Mutating a minibinder against an HMA domain-containing protein from Bacillota

Target sequence: MQKITLKIDGMACGMCESHINDVIRKTFPVKKVTSSHSKGETVILAEQVPDEQKLRDVIGETGYRVLSFEAGPYEKKGWFGRGRR

Starting binder sequence: GEEEELERIIKAFFRYVRKNIPSPRKRRSLYTAASYLYEYFKQGKISLKEAREDLAKILEYFLRRQ

Predicted starting complex, target first:
Amino acid sequence: MQKITLKIDGMACGMCESHINDVIRKTFPVKKVTSSHSKGETVILAEQVPDEQKLRDVIGETGYRVLSFEAGPYEKKGWFGRGRR
Amino acid sequence: GEEEELERIIKAFFRYVRKNIPSPRKRRSLYTAASYLYEYFKQGKISLKEAREDLAKILEYFLRRQ
């Protein structure tokens, strides 16, 4: 599981959060995506890191701008994850 | 009804954006956001009041950053 964190310019309200989440879900196989307009941040959980340039392109086409892209491994222990890797 | 009223609001929004936002890229962003908002309203996911408020917030954001 990978965690991708984007800083995004142009997120003015909750509608902008929904718009960005929808674009990402439609374009990439993601487990979860959440956006915060107050932080200017979008967090993506996915099995594979999305192609950075394609991510920048599709978000840019909606009128938002990716300011930074950071990706790394994500591990979360869940109540159903006993002994699993 | 409310759909027709939102259409009138969005047309006024488009006219305002054309006159007052000099950047073609920012105008496209504002048009795209308004179109997405209209679809969201048609799906019943936001009210007319929420749509008006969100349009104002989106426009204000881009005006302050020109």

All structures and changes in binding described here are computed predictions, not measurements.

1. Q: Does Ser29→Thr + Tyr36→Arg in the binder improve binding to the target? A: No, it makes predicted binding worse. In the starting design, binder Ser29 hydrogen-bonds to the backbone of target Gly63. Tyr36, also on the binder's second helix, lies against target Met15, Ser18 and His19 and hydrogen-bonds to Asp22. Arginine could pair with that aspartate but lacks tyrosine's broad ring. The mutant cannot be placed reliably on the target, so the cause is uncertain. The starting design remains the running best.

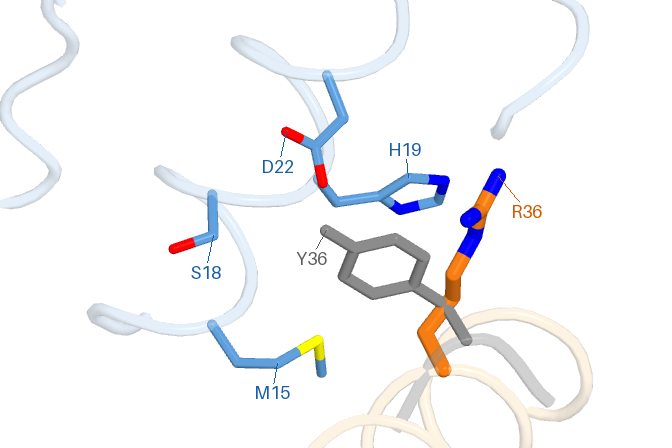
Tyr36→Arg, with the old side chain in gray, the new one in orange, and target Met15, Ser18, His19 and Asp22 in blue. In every panel, a dashed line is a polar contact in that particular model; the text counts only contacts that most of the models share.

2. Q: Does Asp54→Asn + Phe62→Met weaken the interaction between binder and target? A: Yes, the modelled interaction weakens. On the binder's third helix, Asp54 rests against target Cys13, while Phe62 only grazes target Gly63. The mutations remove a charge and an aromatic ring, but with no dependable model of the new complex, these modest contacts do not explain the loss. Neither is kept.

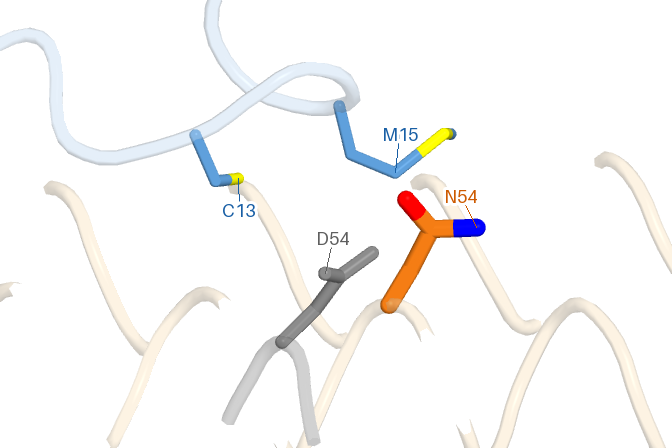
Asp54→Asn beside target Cys13 and Met15.

3. Q: In what direction, if any, would Tyr36→Ala + Lys57→Leu + Ile58→Trp move binding? A: Downward, by prediction, so the mutant is dropped. Alanine removes the ring that covers target Met15, Ser18 and His19. Binder Lys57 and Ile58 both start out touching target Cys13, with Ile58 also reaching Cys16, where tryptophan may be too bulky. The mutant's position is unresolved, and no single mutation can be blamed.

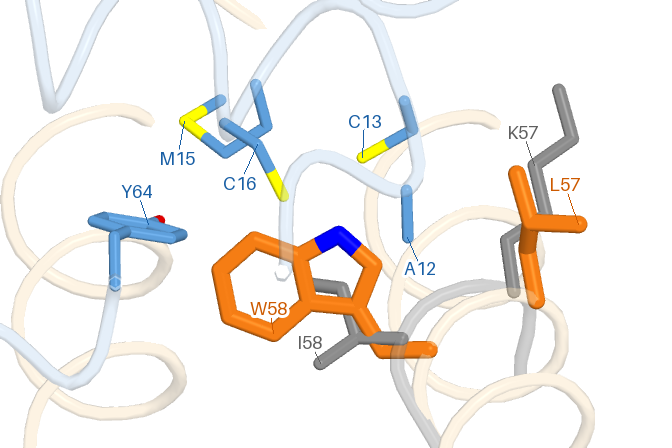
Ile58→Trp + Lys57→Leu, overlaid on the earlier design's pose, near target Ala12, Cys13, Met15, Cys16 and Tyr64.

4. Q: What is the expected binding outcome of Tyr40→Ser + Ile58→Trp relative to the running best? A: Likely impaired. Binder Tyr40 contacts target Met15 and hydrogen-bonds to Ser18; serine retains a hydroxyl but has much less reach. Tryptophan again replaces Ile58 beside the target's cysteines, which fits the idea of crowding, though no trustworthy complex emerges to show it. The starting design stays.

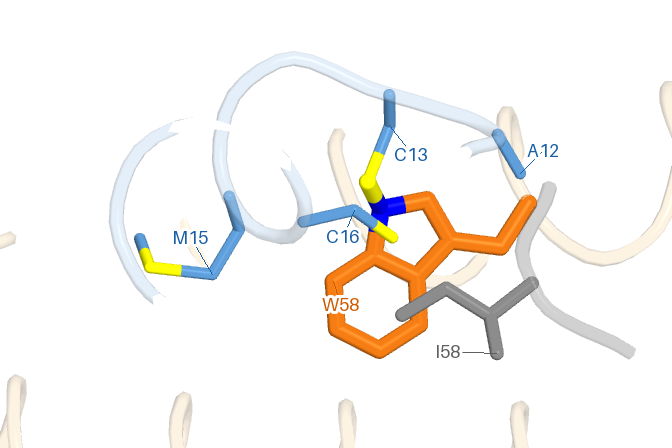
Ile58→Trp with target Ala12, Cys13, Met15 and Cys16.

5. Q: Would the binder bind better or worse after Tyr36→Gln + Asp54→Val? A: Worse, the prediction suggests. Glutamine can form hydrogen bonds but offers no aromatic face to target Met15, Ser18 and His19, while valine puts a branched, nonpolar group where binder Asp54 meets target Cys13. Either could be costly, and the new contacts cannot be assigned with confidence. Both are discarded.

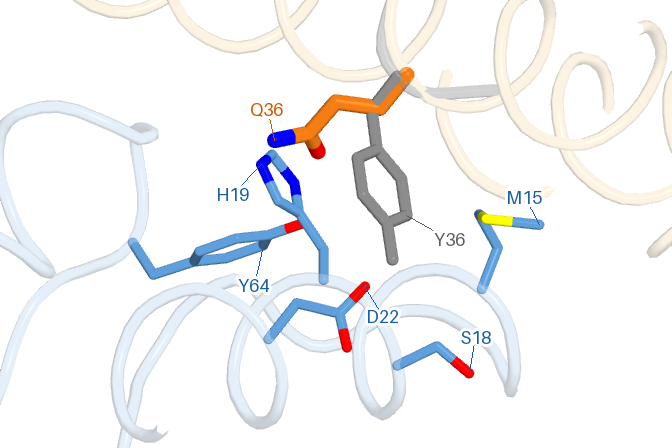
Tyr36→Gln, overlaid on the earlier design's pose, with target Met15, Ser18, His19, Asp22 and Tyr64.

6. Q: Is Thr32→Asn + Ala33→Val a gain, a loss or neutral for binding? A: A predicted gain. Binder Thr32 leans on target Thr62, whereas the asparagine amide hydrogen-bonds to the backbone of target Glu61. Binder Ala33 has no lasting contact, but the larger valine reaches target Tyr64, and binder Leu37 now meets target Met15. Both the polar bond and the extra nonpolar packing plausibly help. This mutant becomes the running best.

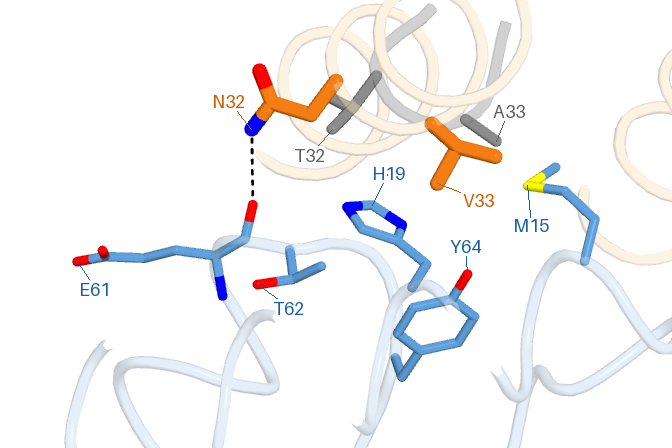
Thr32→Asn + Ala33→Val among target Met15, His19, Glu61, Thr62 and Tyr64.

7. Q: Does Tyr36→Arg + Lys57→Leu improve binding to the target? A: No, computed binding is far worse. In the running best, Tyr36 sits against target Met15, Ser18, His19 and Asp22, hydrogen-bonding to Asp22 and the Ser18 backbone. Binder Lys57 merely brushes target Ala12 and Cys13. Losing the tyrosine therefore seems the likelier cause, although the mutant has no reliable bound structure. It is set aside.

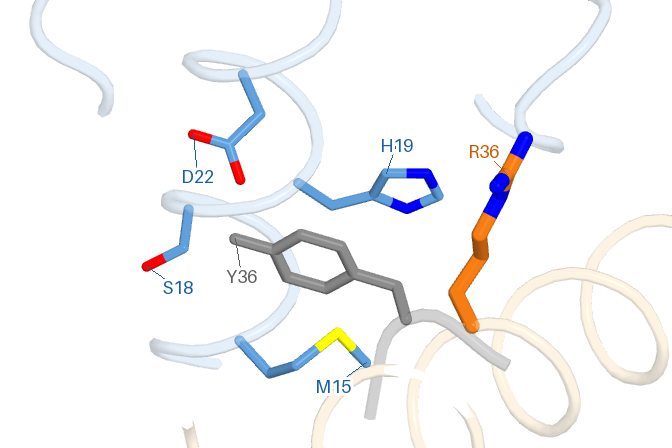
Tyr36→Arg facing target Met15, Ser18, His19 and Asp22.

8. Q: Does Ser29→Ala + Leu37→Ile + Phe62→His weaken the interaction? A: No, it is predicted to tighten. Binder Ala29 gives up serine's hydrogen bond but stays against target Gly63, Ile37 keeps the contact with target Met15, and His62 remains peripheral. Binder Arg25, Val33 and Asp54 pick up target Gly63, Cys16 and Met15 respectively, while binder Tyr61 loses its hydrogen bond to target Asp9. Better overall packing may outweigh the lost bonds. All three mutations carry forward.

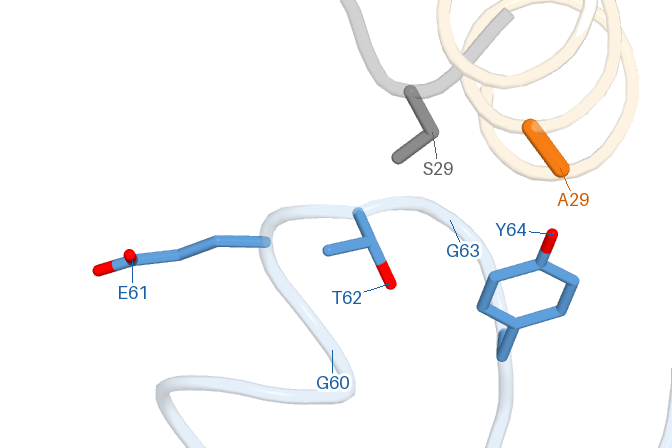
Ser29→Ala alongside the target stretch from Gly60 to Tyr64.

9. Q: In what direction, if any, would Asp54→Ser move binding? A: Upward, as modelled, and the running best takes the serine. Both side chains touch target Met15, so the contacts alone do not explain the gain. A small, uncharged residue may suit this nonpolar neighbour better than a carboxylate. Asparagine and valine also remove the charge and appear in poorer mutants, but both are larger than serine and come with other mutations.

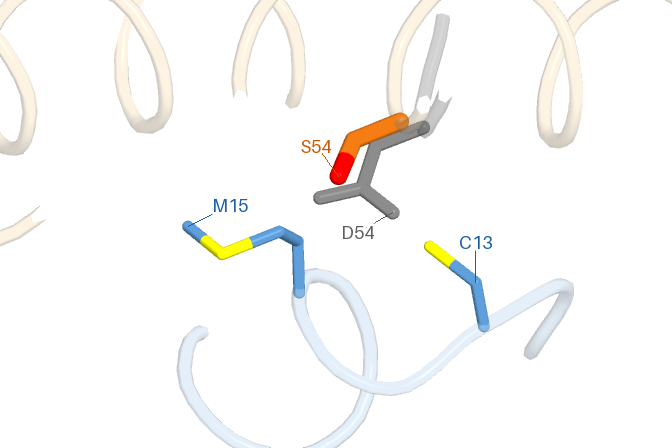
Asp54→Ser next to target Cys13 and Met15.

10. Q: How is Arg52→Val expected to bind relative to the running best? A: Likely comparably. Position 52 is on the binder's third helix, but neither arginine nor valine makes sustained contact with the target, which probably explains why so different a side chain matters so little. Arg52 stays.

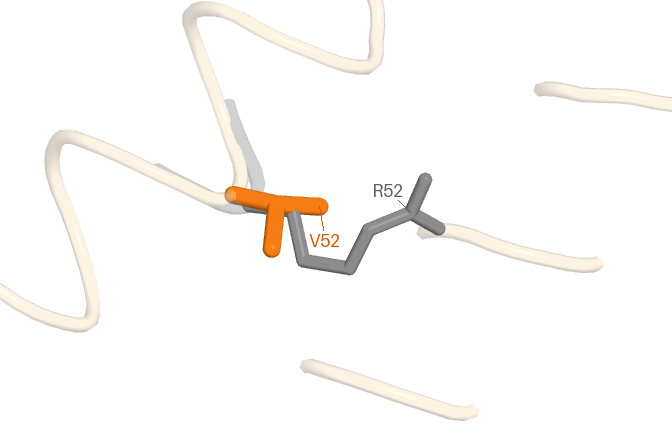
Arg52→Val, with no target residue near enough to be drawn.

11. Q: Would the binder bind better or worse after Arg28→Pro + Tyr61→Lys? A: Much worse, according to the prediction. Binder Arg28 hydrogen-bonds to the backbone of target Gly60, and binder Tyr61 covers the target loop at Gly10, Met11 and Ala12. Proline tends to disrupt a helix, and flexible lysine is a poor copy of a flat ring. Both explanations are tentative because the mutant's placement is uncertain. Neither mutation is kept.

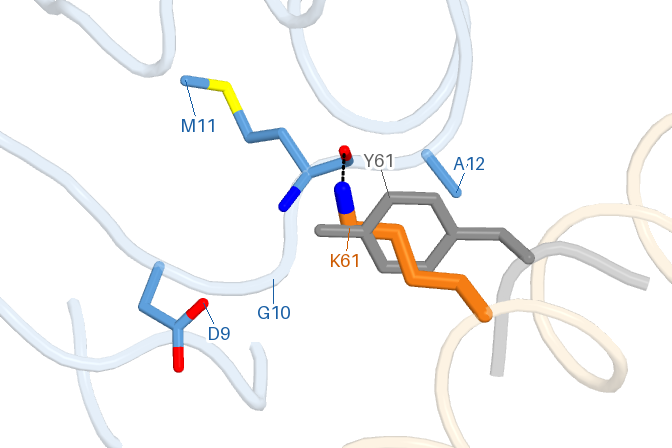
Tyr61→Lys near target Asp9, Gly10, Met11 and Ala12.

12. Q: Does Asn32→Ser + Tyr61→Gln count as gain, loss or neutral? A: A large loss in computed binding. Binder Asn32 hydrogen-bonds to the backbones of target Glu61 and Thr62; the shorter serine holds only Thr62. Binder Gln61 retains target Ala12 but lets go of Gly10 and Met11, and binder Ser54 loses target Met15. Thinner contact on both binder helices probably contributes. The running best is unchanged.

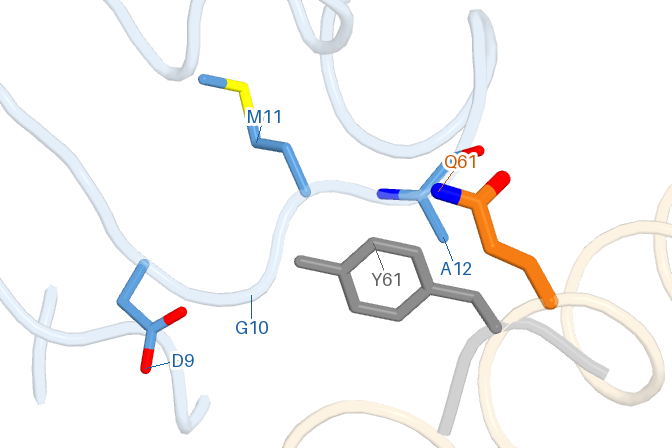
Tyr61→Gln beside target Asp9, Gly10, Met11 and Ala12.

13. Q: Does Val33→Leu + Tyr36→Gln improve binding to the target? A: No, predicted binding falls sharply, and the mutant is dropped. Of the tyrosine's target partners, Gln36 keeps only His19, while Leu33 meets target Tyr64 in place of Cys16. Binder Arg25 also loses target Gly63. New hydrogen bonds from binder Tyr40 to target Asp22 and binder Tyr61 to target Asp9 apparently cannot make up for these losses.

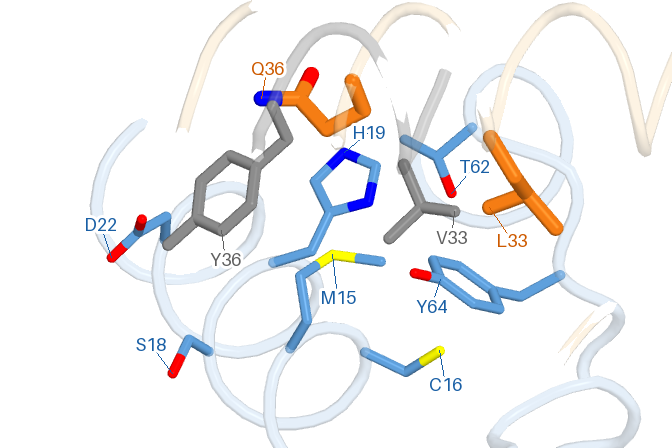
Tyr36→Gln + Val33→Leu among target Met15, Cys16, Ser18, His19, Asp22 and Tyr64.

14. Q: Does Arg25→Ile + Ile58→Met + Arg65→Asn weaken the interaction? A: Yes, the modelled interaction weakens greatly. Binder Arg25 and Arg65 both form salt bridges with target Asp9, and Arg25 also bonds to the target's Gly63 backbone; their neutral replacements make no lasting contact. Binder Met58 keeps target Cys16 but trades Ala12 and Cys13 for Tyr64. Binder Asn32 loses its bond to target Thr62, and Val33 its contact with target Cys16. Lost charge pairing is a plausible cause, though not tested alone. None is kept.

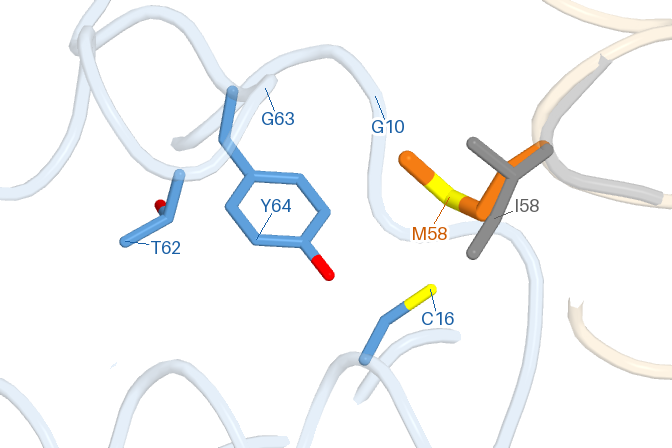
Ile58→Met, with the old binder overlaid on the new pose, near target Gly10, Cys16, Thr62, Gly63 and Tyr64.

15. Q: In what direction, if any, would Tyr40→Gln + Ile58→Val move binding? A: Upward, in the prediction. Binder Gln40 touches target Met15 as the tyrosine does, suggesting the ring is dispensable here. The smaller Val58 keeps target Ala12 but no longer reaches Cys13 or Cys16. Binder Arg25 stops pressing against target Arg65, which might ease repulsion, but the contacts give no clear reason for the gain. Both mutations join the running best.

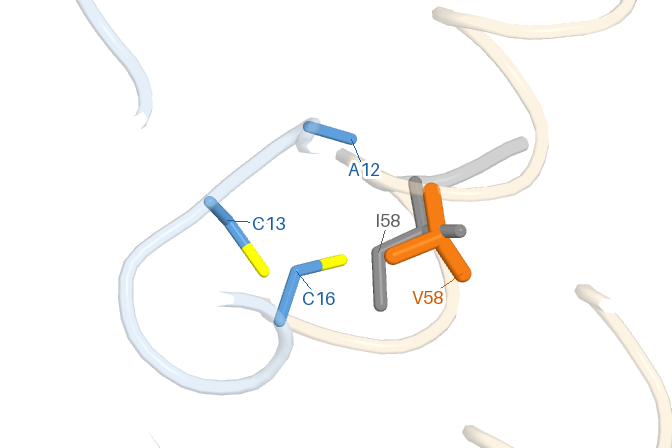
Ile58→Val with target Ala12, Cys13 and Cys16.

16. Q: What binding outcome is expected for Phe14→Asn + Arg28→Leu + Leu30→Ala relative to the running best? A: Likely improved, and all three are kept. Binder Arg28, here hydrogen-bonded to the backbone of target Glu61, gives way to a leucine lying against target Thr62 and Gly63. Binder Arg25, Ala29 and Val33 gain contact with target Arg65, Tyr64 and Met15 respectively. Leucine's nonpolar packing may help, but binder positions 14 and 30, which have no stable target contact before or after, could alter how the helices settle.

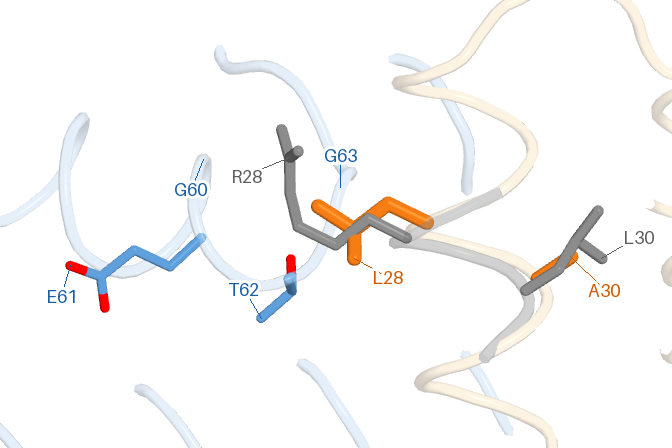
Arg28→Leu + Leu30→Ala with target Gly60, Glu61, Thr62 and Gly63.

Mutant 16 is the best design overall, with a confidently modelled interface and far better predicted binding than the start. It carries Phe14→Asn + Arg28→Leu + Ser29→Ala + Leu30→Ala + Thr32→Asn + Ala33→Val + Leu37→Ile + Tyr40→Gln + Asp54→Ser + Ile58→Val + Phe62→His.

Final binder sequence: GEEEELERIIKAFNRYVRKNIPSPRKRLAAYNVASYIYEQFKQGKISLKEARESLAKVLEYHLRRQ

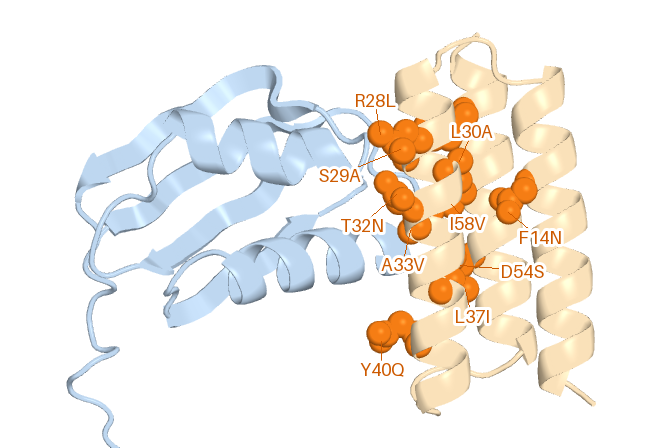
The final complex, with the target in pale blue, the binder in pale orange and side chains that differ from the start as orange spheres.

Against this target, the predictions favor two tyrosines on the binder: Tyr36 against the target helix from Met15 to Asp22, and Tyr61 over the target loop from Gly10 to Ala12. Each offers a ring for packing and a hydroxyl for hydrogen bonding. They also favor binder Arg25 and Arg65 to pair with target Asp9, and an amide at binder position 32 to reach the backbones of target Glu61 and Thr62.

Around these anchors, the favored side chains are uncharged and small to medium in size. Binder Leu28 and Ala29 fit against target Thr62 to Tyr64, and binder Val58 against target Ala12. Binder Val33, Ile37, Gln40, Ile46 and Ser54 surround target Met15. Only Asp54→Ser shows its predicted benefit in isolation; the other preferences are inferred from combined mutations and modelled contacts.

The predictions argue against replacing binder Tyr36 or Tyr61, removing the arginines that face target Asp9, shortening binder Asn32 to serine, putting proline in the second helix, or placing a large side chain at binder position 58 beside the target's cysteines.